Scientist: At the centre of this site is an arginine on a target loop, with helices nearby. The target is a DUF6455 domain-containing protein from Yoonia sediminilitoris, and the binder is an antibody Fv, numbered sequentially along each chain.

Target: MKPMGEPRKHYWQVLKMANATGTPLQAAFEDGDLGSADFADLITKCQRCPQPEKCSVILDRVRKLPDTPDFCPNRETYARLRRQA

Starting binder: VH: EVQLQESGPSLVKPSQTLSLTCSVTGDSVSLADWSWIRKFPGNKLEYMGYIDYLGDADYHPSLKSRISITRDTSKNQYYLQLNSVTTEDTATYYCASYSGGVWGAGTTVTVSS VL: DIVLTQSPATLSVTPGDSVSLSCRASQSVDKNLHWYQQKSHESPRLLIKYVSYLMSGIPSRFSGSGSGTDFTLSINSVETEDFGMYFCQQSKSDPWTFGGGTKLEIK

A model of the two together, with the target as the first chain:
Amino acid sequence: MKPMGEPRKHYWQVLKMANATGTPLQAAFEDGDLGSADFADLITKCQRCPQPEKCSVILDRVRKLPDTPDFCPNRETYARLRRQA
Amino acid sequence: EVQLQESGPSLVKPSQTLSLTCSVTGDSVSLADWSWIRKFPGNKLEYMGYIDYLGDADYHPSLKSRISITRDTSKNQYYLQLNSVTTEDTATYYCASYSGGVWGAGTTVTVSS
Amino acid sequence: DIVLTQSPATLSVTPGDSVSLSCRASQSVDKNLHWYQQKSHESPRLLIKYVSYLMSGIPSRFSGSGSGTDFTLSINSVETEDFGMYFCQQSKSDPWTFGGGTKLEIK
């Protein structure tokens, strides 16, 4: 089992990745497309990220990404939320 | 350690083109997004635009008709070109990383006849 | 454009005082609000990203709070090196915008 990262750090990483990919987290939460348990799951999955350092480097360097990186465990969720918007 | 340094003229006449260079050391200009920001007299800051890691630029809507941001990856530099300047373009111009974590020292440009 | 209104325009304090600087957005920016410091003859320095994430090397006497439209930068026990300009900046919507600044000066 891979060690989990710090929860507060991964909360910020989820927000940063959503912003970078154009994923409307706040709107999805307000519209009911993303519940509190779903948001907690985003953080938990991000804590188990196989490449957390690479993720941080990317998000510190670039404003926008064309899509969620392949290594991101939340890739499918971000894509679904973008489609539902 | 990433460092940014602006260079270019300190005085430009109205209607001319302002051209500035940002030299990047300690990182590759092709591996990140880079911005131009200016500070007017009176301490107002304006985000002018950025060039992304793919080489595509995006600009503040009020400047879009007369601004160009480009790069030269072989020189590890990126550039600002602002056409048809007026005295209202007098400002200190900064290059900066997109995140705002690294800034150049700034260069003051006066637009005056 | 999202307008960021900072208040007060000038805040005069004695070293050792604790202060709060306000930034209000014309529409919600969620948590996409950042704080910069700029001292005389220096470039802006990023203090805080995303409301409350303190950048490396920034003293712990700086903190941030808020969400949506109302944000606060707090400095606990101001030191002489803290005097200068403070700007908020939003990254929710293009174009990215800065507040008009608060000048923190010695009383």

What holds them together?

Colleague: That arginine, Arg63, meets heavy Tyr50 and light Trp96 and forms a salt bridge with light Asp94. The heavy chain grips target Arg61 to Arg63, while the light chain reaches the helix bearing Trp12, Lys16 and Asn19. All structures and outcomes here come from calculation, not experiment.

Scientist: Each round starts from the best design so far, the parent. Do heavy L31I, heavy Y98E and light D94F make it a weaker binder?

Colleague: Yes, weaker in prediction, with no reliable placement on the target. Heavy Tyr98 lies along target Asp60 to Arg63, so glutamate would trade ring packing for charge near Asp60. Light Phe94 cannot keep the Arg63 salt bridge. Either could contribute.

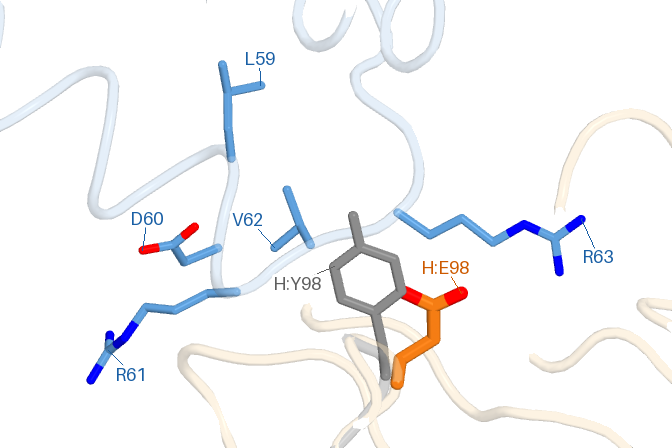
Heavy Y98E overlaid on the parent's pose near target Leu59 to Arg63, with the old side chain gray, the new orange and target residues blue. In every panel, a dashed line is a polar contact in that particular model; the description keeps to bonds found in a majority of the models.

Scientist: With heavy L31F, Y50L and Y98F, does it bind more tightly than the parent?

Colleague: No, about as tightly, the predictions say. Phe31 keeps Leu31's backbone hydrogen bond to target Arg61, but Leu50 only grazes Arg63. Phe98 lacks the hydroxyl that bonds to the Leu59 and Val62 backbone, though its ring still packs. Heavy Ser99 gains contact with Asp60.

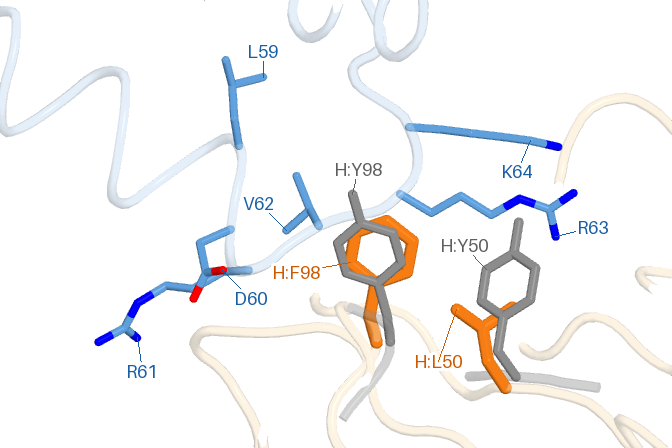
Heavy Y98F and Y50L beside target Leu59 to Lys64.

Scientist: True or false: heavy L31A with Y98F strengthens binding.

Colleague: False; predicted binding is essentially unchanged. Ala31 also keeps the backbone bond, and Phe98 packs against just target Val62 and Arg63. Tyrosine's hydrogen bonds look dispensable.

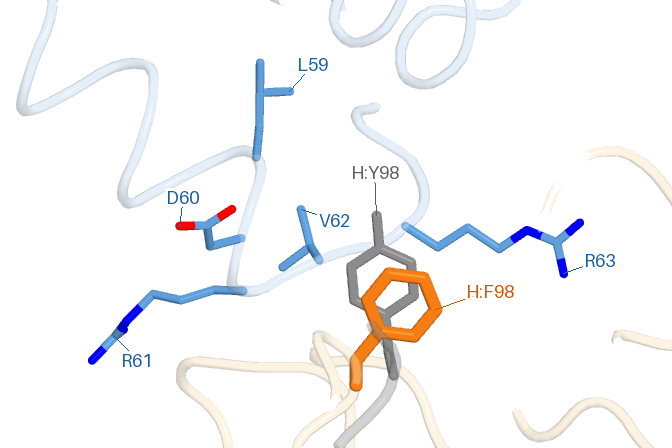
Heavy Y98F beside target Leu59 to Arg63.

Scientist: Would you expect light N32D to destabilise the complex?

Colleague: No, predicted stability stays about the same. In CDR-L1, Asn32 hydrogen-bonds to target Asn19, whereas aspartate makes only glancing contact.

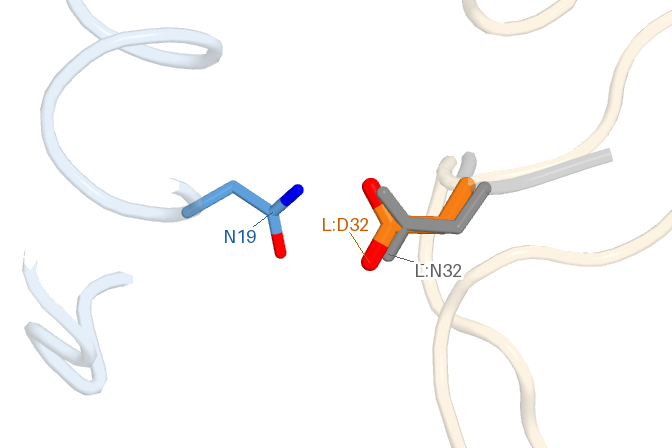
Light N32D beside target Asn19.

Scientist: How does light N32Q alter recognition of the target?

Colleague: Modelled recognition is much the same. The longer amide also merely brushes Asn19, suggesting that hydrogen bond contributes little in this parent.

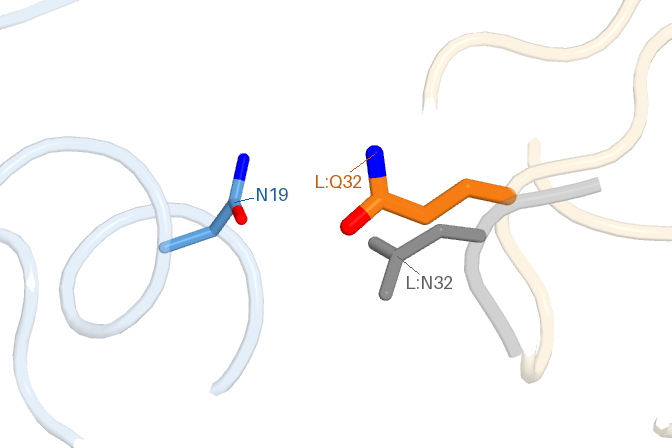
Light N32Q beside target Asn19.

Scientist: Do heavy Y50W, heavy G101E and light N32D weaken binding?

Colleague: No, predicted binding is far stronger, and this becomes the parent. Heavy Trp50 packs against target Arg63 as tyrosine did, with a broader ring that may suit the flat, charged guanidinium group. Arg63 also gains packing from heavy Asp33 and a salt bridge with heavy Asp58. Light Asp32 now bonds to and packs against Asn19, which light Ser91's backbone also reaches. Heavy Glu101 brings like charge near Asp60, where glycine had no steady contact, hardly an obvious benefit. No single substitution can take the credit.

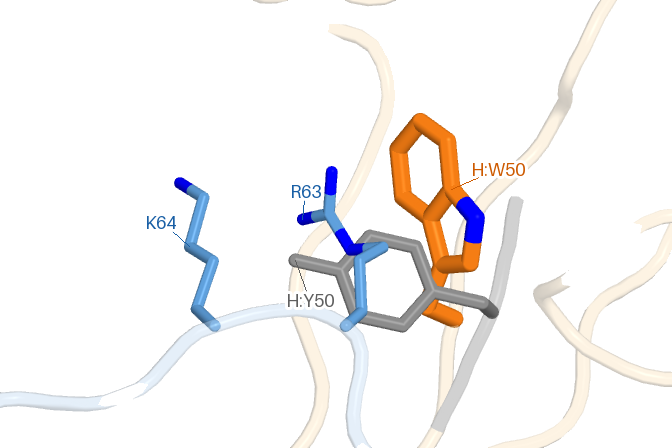
Heavy Y50W beside target Arg63 and Lys64.

Scientist: Does a variant with light K31R and Y50R bind more tightly than this parent?

Colleague: No, far less tightly in prediction, and its position is uncertain. Light Lys31 rests on target Leu15, while light Tyr50 covers Trp12, Leu15, Lys16 and Asn19. Replacing that ring with positive charge near Lys16 plausibly hurts.

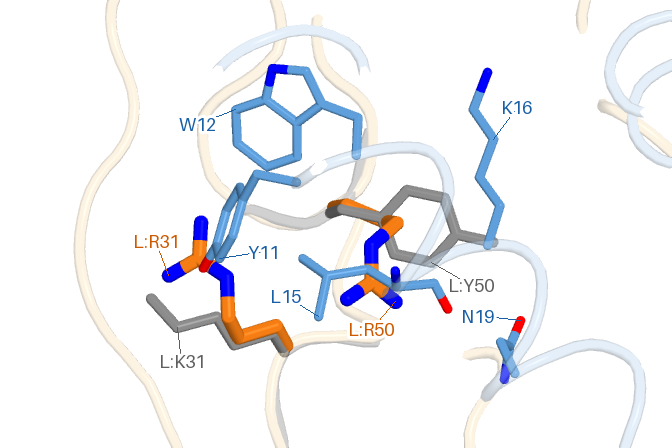
Light Y50R and K31R overlaid on the parent's pose near target Trp12, Leu15, Lys16 and Asn19.

Scientist: True or false: heavy L31S, W50Y and Y98H strengthen binding.

Colleague: False; predicted binding gets much weaker, with no dependable pose. Serine could keep the backbone bond to target Arg61, so I suspect the smaller ring against Arg63, or the more polar histidine along the loop.

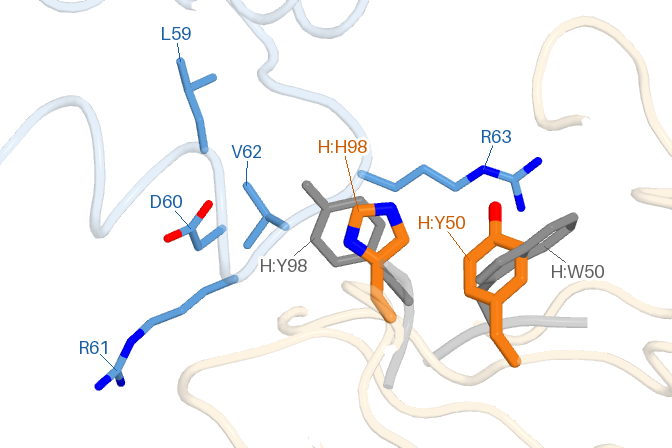
Heavy Y98H and W50Y beside target Leu59 to Arg63.

Scientist: Would you expect heavy D33N, heavy Y98I and light D94Q to destabilise the complex?

Colleague: Yes, it is likely greatly destabilised, and no convincing pose emerges. Heavy Asp33 bonds to the target loop's backbone, and light Asp94 now pairs with Arg63 and Lys64. Neutralising both beside a basic loop could be costly, as could losing the ring at heavy 98.

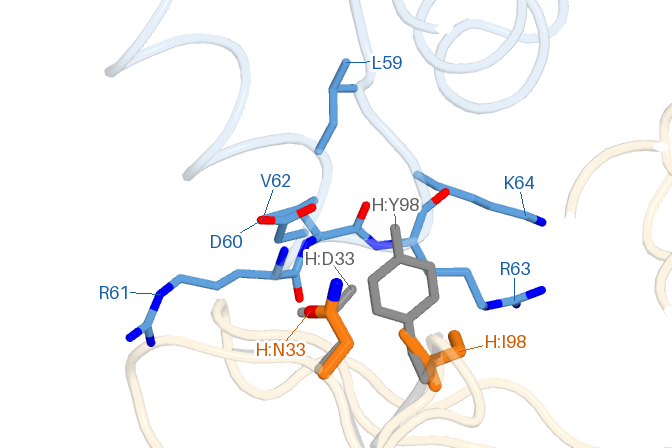
Heavy Y98I and D33N overlaid on the parent's pose near target Leu59 to Lys64.

Scientist: How do heavy D58I, light D30A and light Y53F alter recognition?

Colleague: Modelled recognition worsens sharply, leaving the pose unresolved. Isoleucine cannot form the Arg63 salt bridge, alanine shortens a side chain touching target Gln26, and phenylalanine removes a hydroxyl from the ring against Trp12. The salt bridge is my suspect, but it isn't isolated.

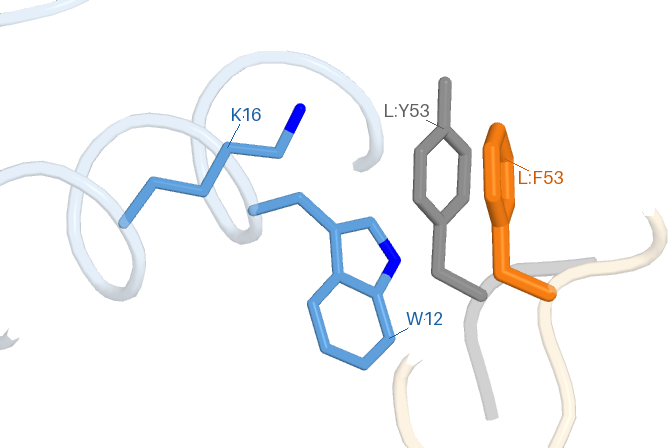
Light Y53F beside target Trp12 and Lys16.

Scientist: Does light K31F make it a weaker binder?

Colleague: Yes, it is predicted to be weaker. Phenylalanine packs against target Leu15 as lysine did, while heavy Asp33 loses its packing on Arg63. The local contacts don't explain the decline.

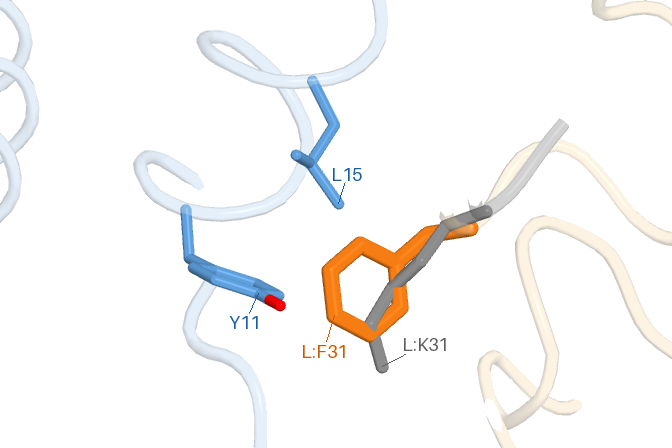
Light K31F beside target Tyr11 and Leu15.

Scientist: Does heavy Y98F alone bind more tightly than the parent?

Colleague: Yes, more tightly in prediction, so it is carried forward. The CDR-H3 ring keeps its packing along target Asp60 to Arg63 while giving up the hydrogen bonds. Perhaps they don't repay the cost of stripping water from the hydroxyl. Its earlier neutral showings involved other substitutions and another parent.

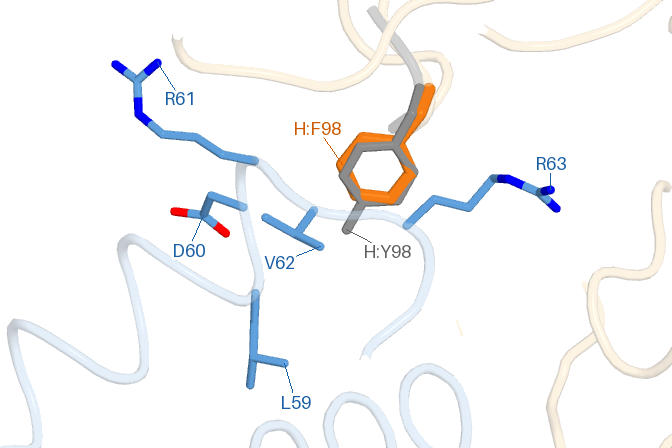
Heavy Y98F beside target Leu59 to Arg63.

Scientist: True or false: heavy L31S, light K31I and light S91D strengthen binding.

Colleague: False; predicted binding falls steeply, with no trustworthy placement. Light Ser91 bonds to target Asn19 through backbone and side chain, and aspartate might crowd it or repel light Asp32. Light Ile31 facing Leu15, or heavy Ser31 near Arg61, could also matter.

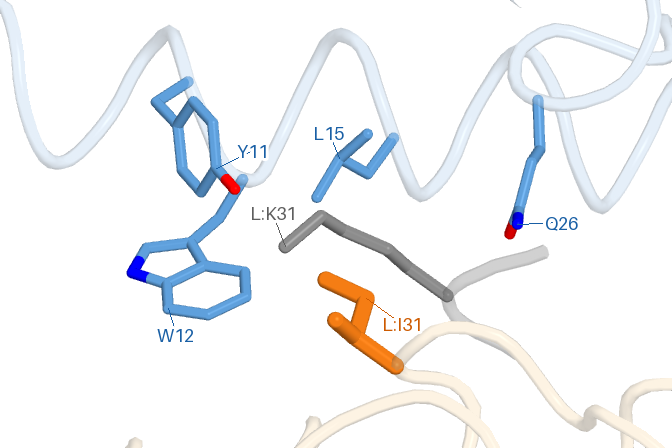
Light K31I beside target Tyr11, Trp12, Leu15 and Gln26.

Scientist: Would you expect light K31F with V51A to destabilise the complex?

Colleague: No, it is likely stabilised, making this the new parent. Light Phe31 reaches target Gln26 as well as Leu15. Light Asp30 gains packing on Pro24 and a bond to Gln26's backbone, although light Tyr50 loses its Asn19 hydrogen bond. Neither valine nor alanine at light 51 steadily contacts the target. Alanine may make room for the ring, but heavy 98 also differs from when K31F came alone.

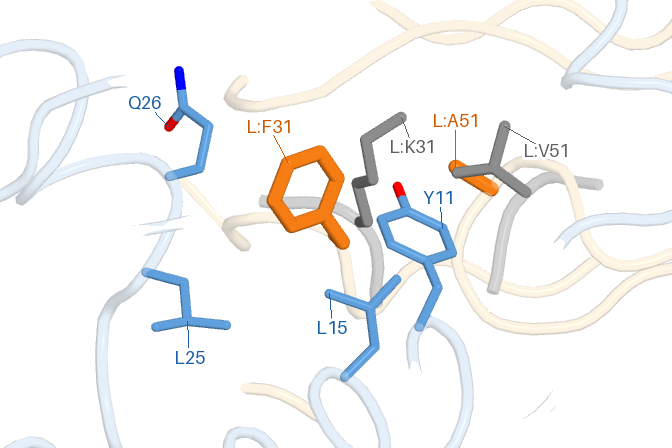
Light K31F and V51A beside target Tyr11, Leu15, Leu25 and Gln26.

Scientist: How do heavy L31A, L54S and S99N alter recognition?

Colleague: Predicted recognition hardly changes, so the parent stays. Ala31 keeps the backbone bond to target Arg61, position 54 remains out of steady contact, and Asn99 just skims Asp60. Light Tyr50 regains its Asn19 bond, perhaps offset by light Lys49 approaching the like-charged Lys16.

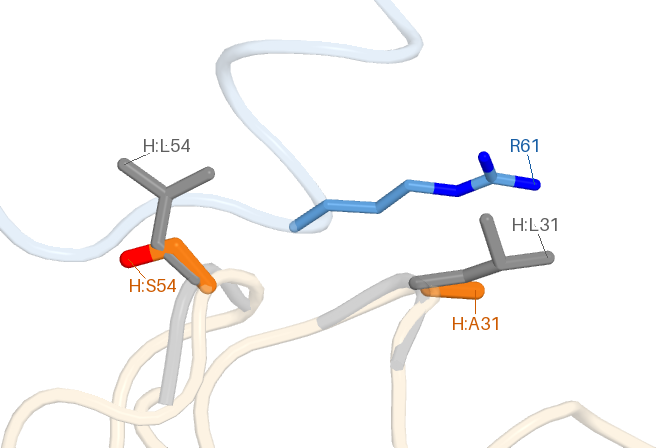
Heavy L31A and L54S near target Arg61.

Scientist: Do heavy V29I, heavy L31A and light M55L weaken binding?

Colleague: Yes, predicted binding is weaker. Heavy Ala31 now loses the Arg61 bond, though light Asp30 gains one to Leu25's backbone. Heavy 29 and light 55 have no steady target contact before or after. Since alanine was tolerated earlier, those substitutions may act indirectly, perhaps by shifting the loops.

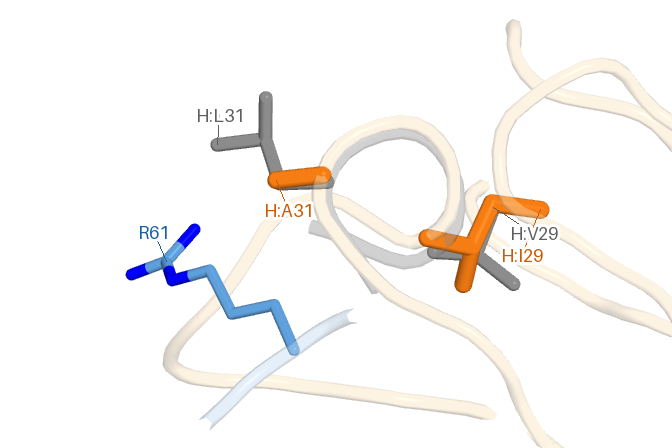
Heavy L31A and V29I near target Arg61.

Scientist: Which design is best overall?

Colleague: The one carrying heavy Y50W, Y98F and G101E with light K31F, N32D and V51A. It is predicted to bind far better than the start, with a confidently modelled interface.

Its sequence: VH: EVQLQESGPSLVKPSQTLSLTCSVTGDSVSLADWSWIRKFPGNKLEYMGWIDYLGDADYHPSLKSRISITRDTSKNQYYLQLNSVTTEDTATYYCASFSGEVWGAGTTVTVSS VL: DIVLTQSPATLSVTPGDSVSLSCRASQSVDFDLHWYQQKSHESPRLLIKYASYLMSGIPSRFSGSGSGTDFTLSINSVETEDFGMYFCQQSKSDPWTFGGGTKLEIK

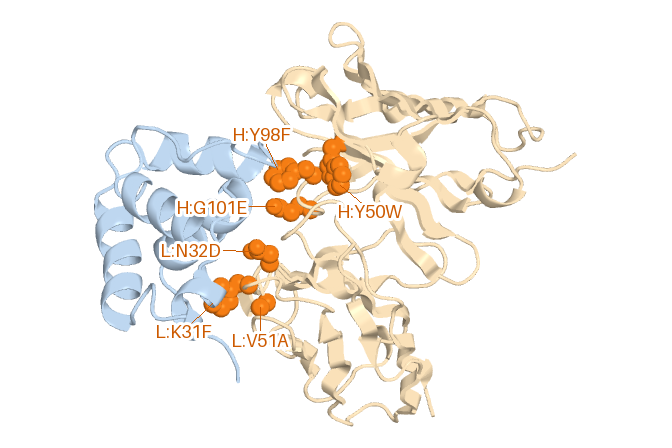
The final complex, target pale blue and binder pale orange, with side chains differing from the start as orange spheres.

Scientist: What does this target want from a binder?

Colleague: The predictions favor rings and acids around its basic loop. Heavy Trp50 and light Trp96 pack against Arg63, heavy Asp58 and light Asp94 pair with its charge, and heavy Asp27 pairs with Arg61. Heavy Asp33 holds the loop's backbone, and heavy 98 does best as phenylalanine. Heavy 31 bonds through its backbone and tolerates several nonpolar side chains.

On the helical side, they favor aromatic light Tyr50 and Tyr53 against Trp12, small polar light Asp32 and Ser91 at Asn19, and light Asp30 near Gln26. Light Phe31 is favored only alongside light Ala51 and heavy Phe98. Avoid removing the acids around Arg63, putting charge in place of the interface rings, or assuming that residues without target contacts are free to change, though these cautions all rest on combined substitutions.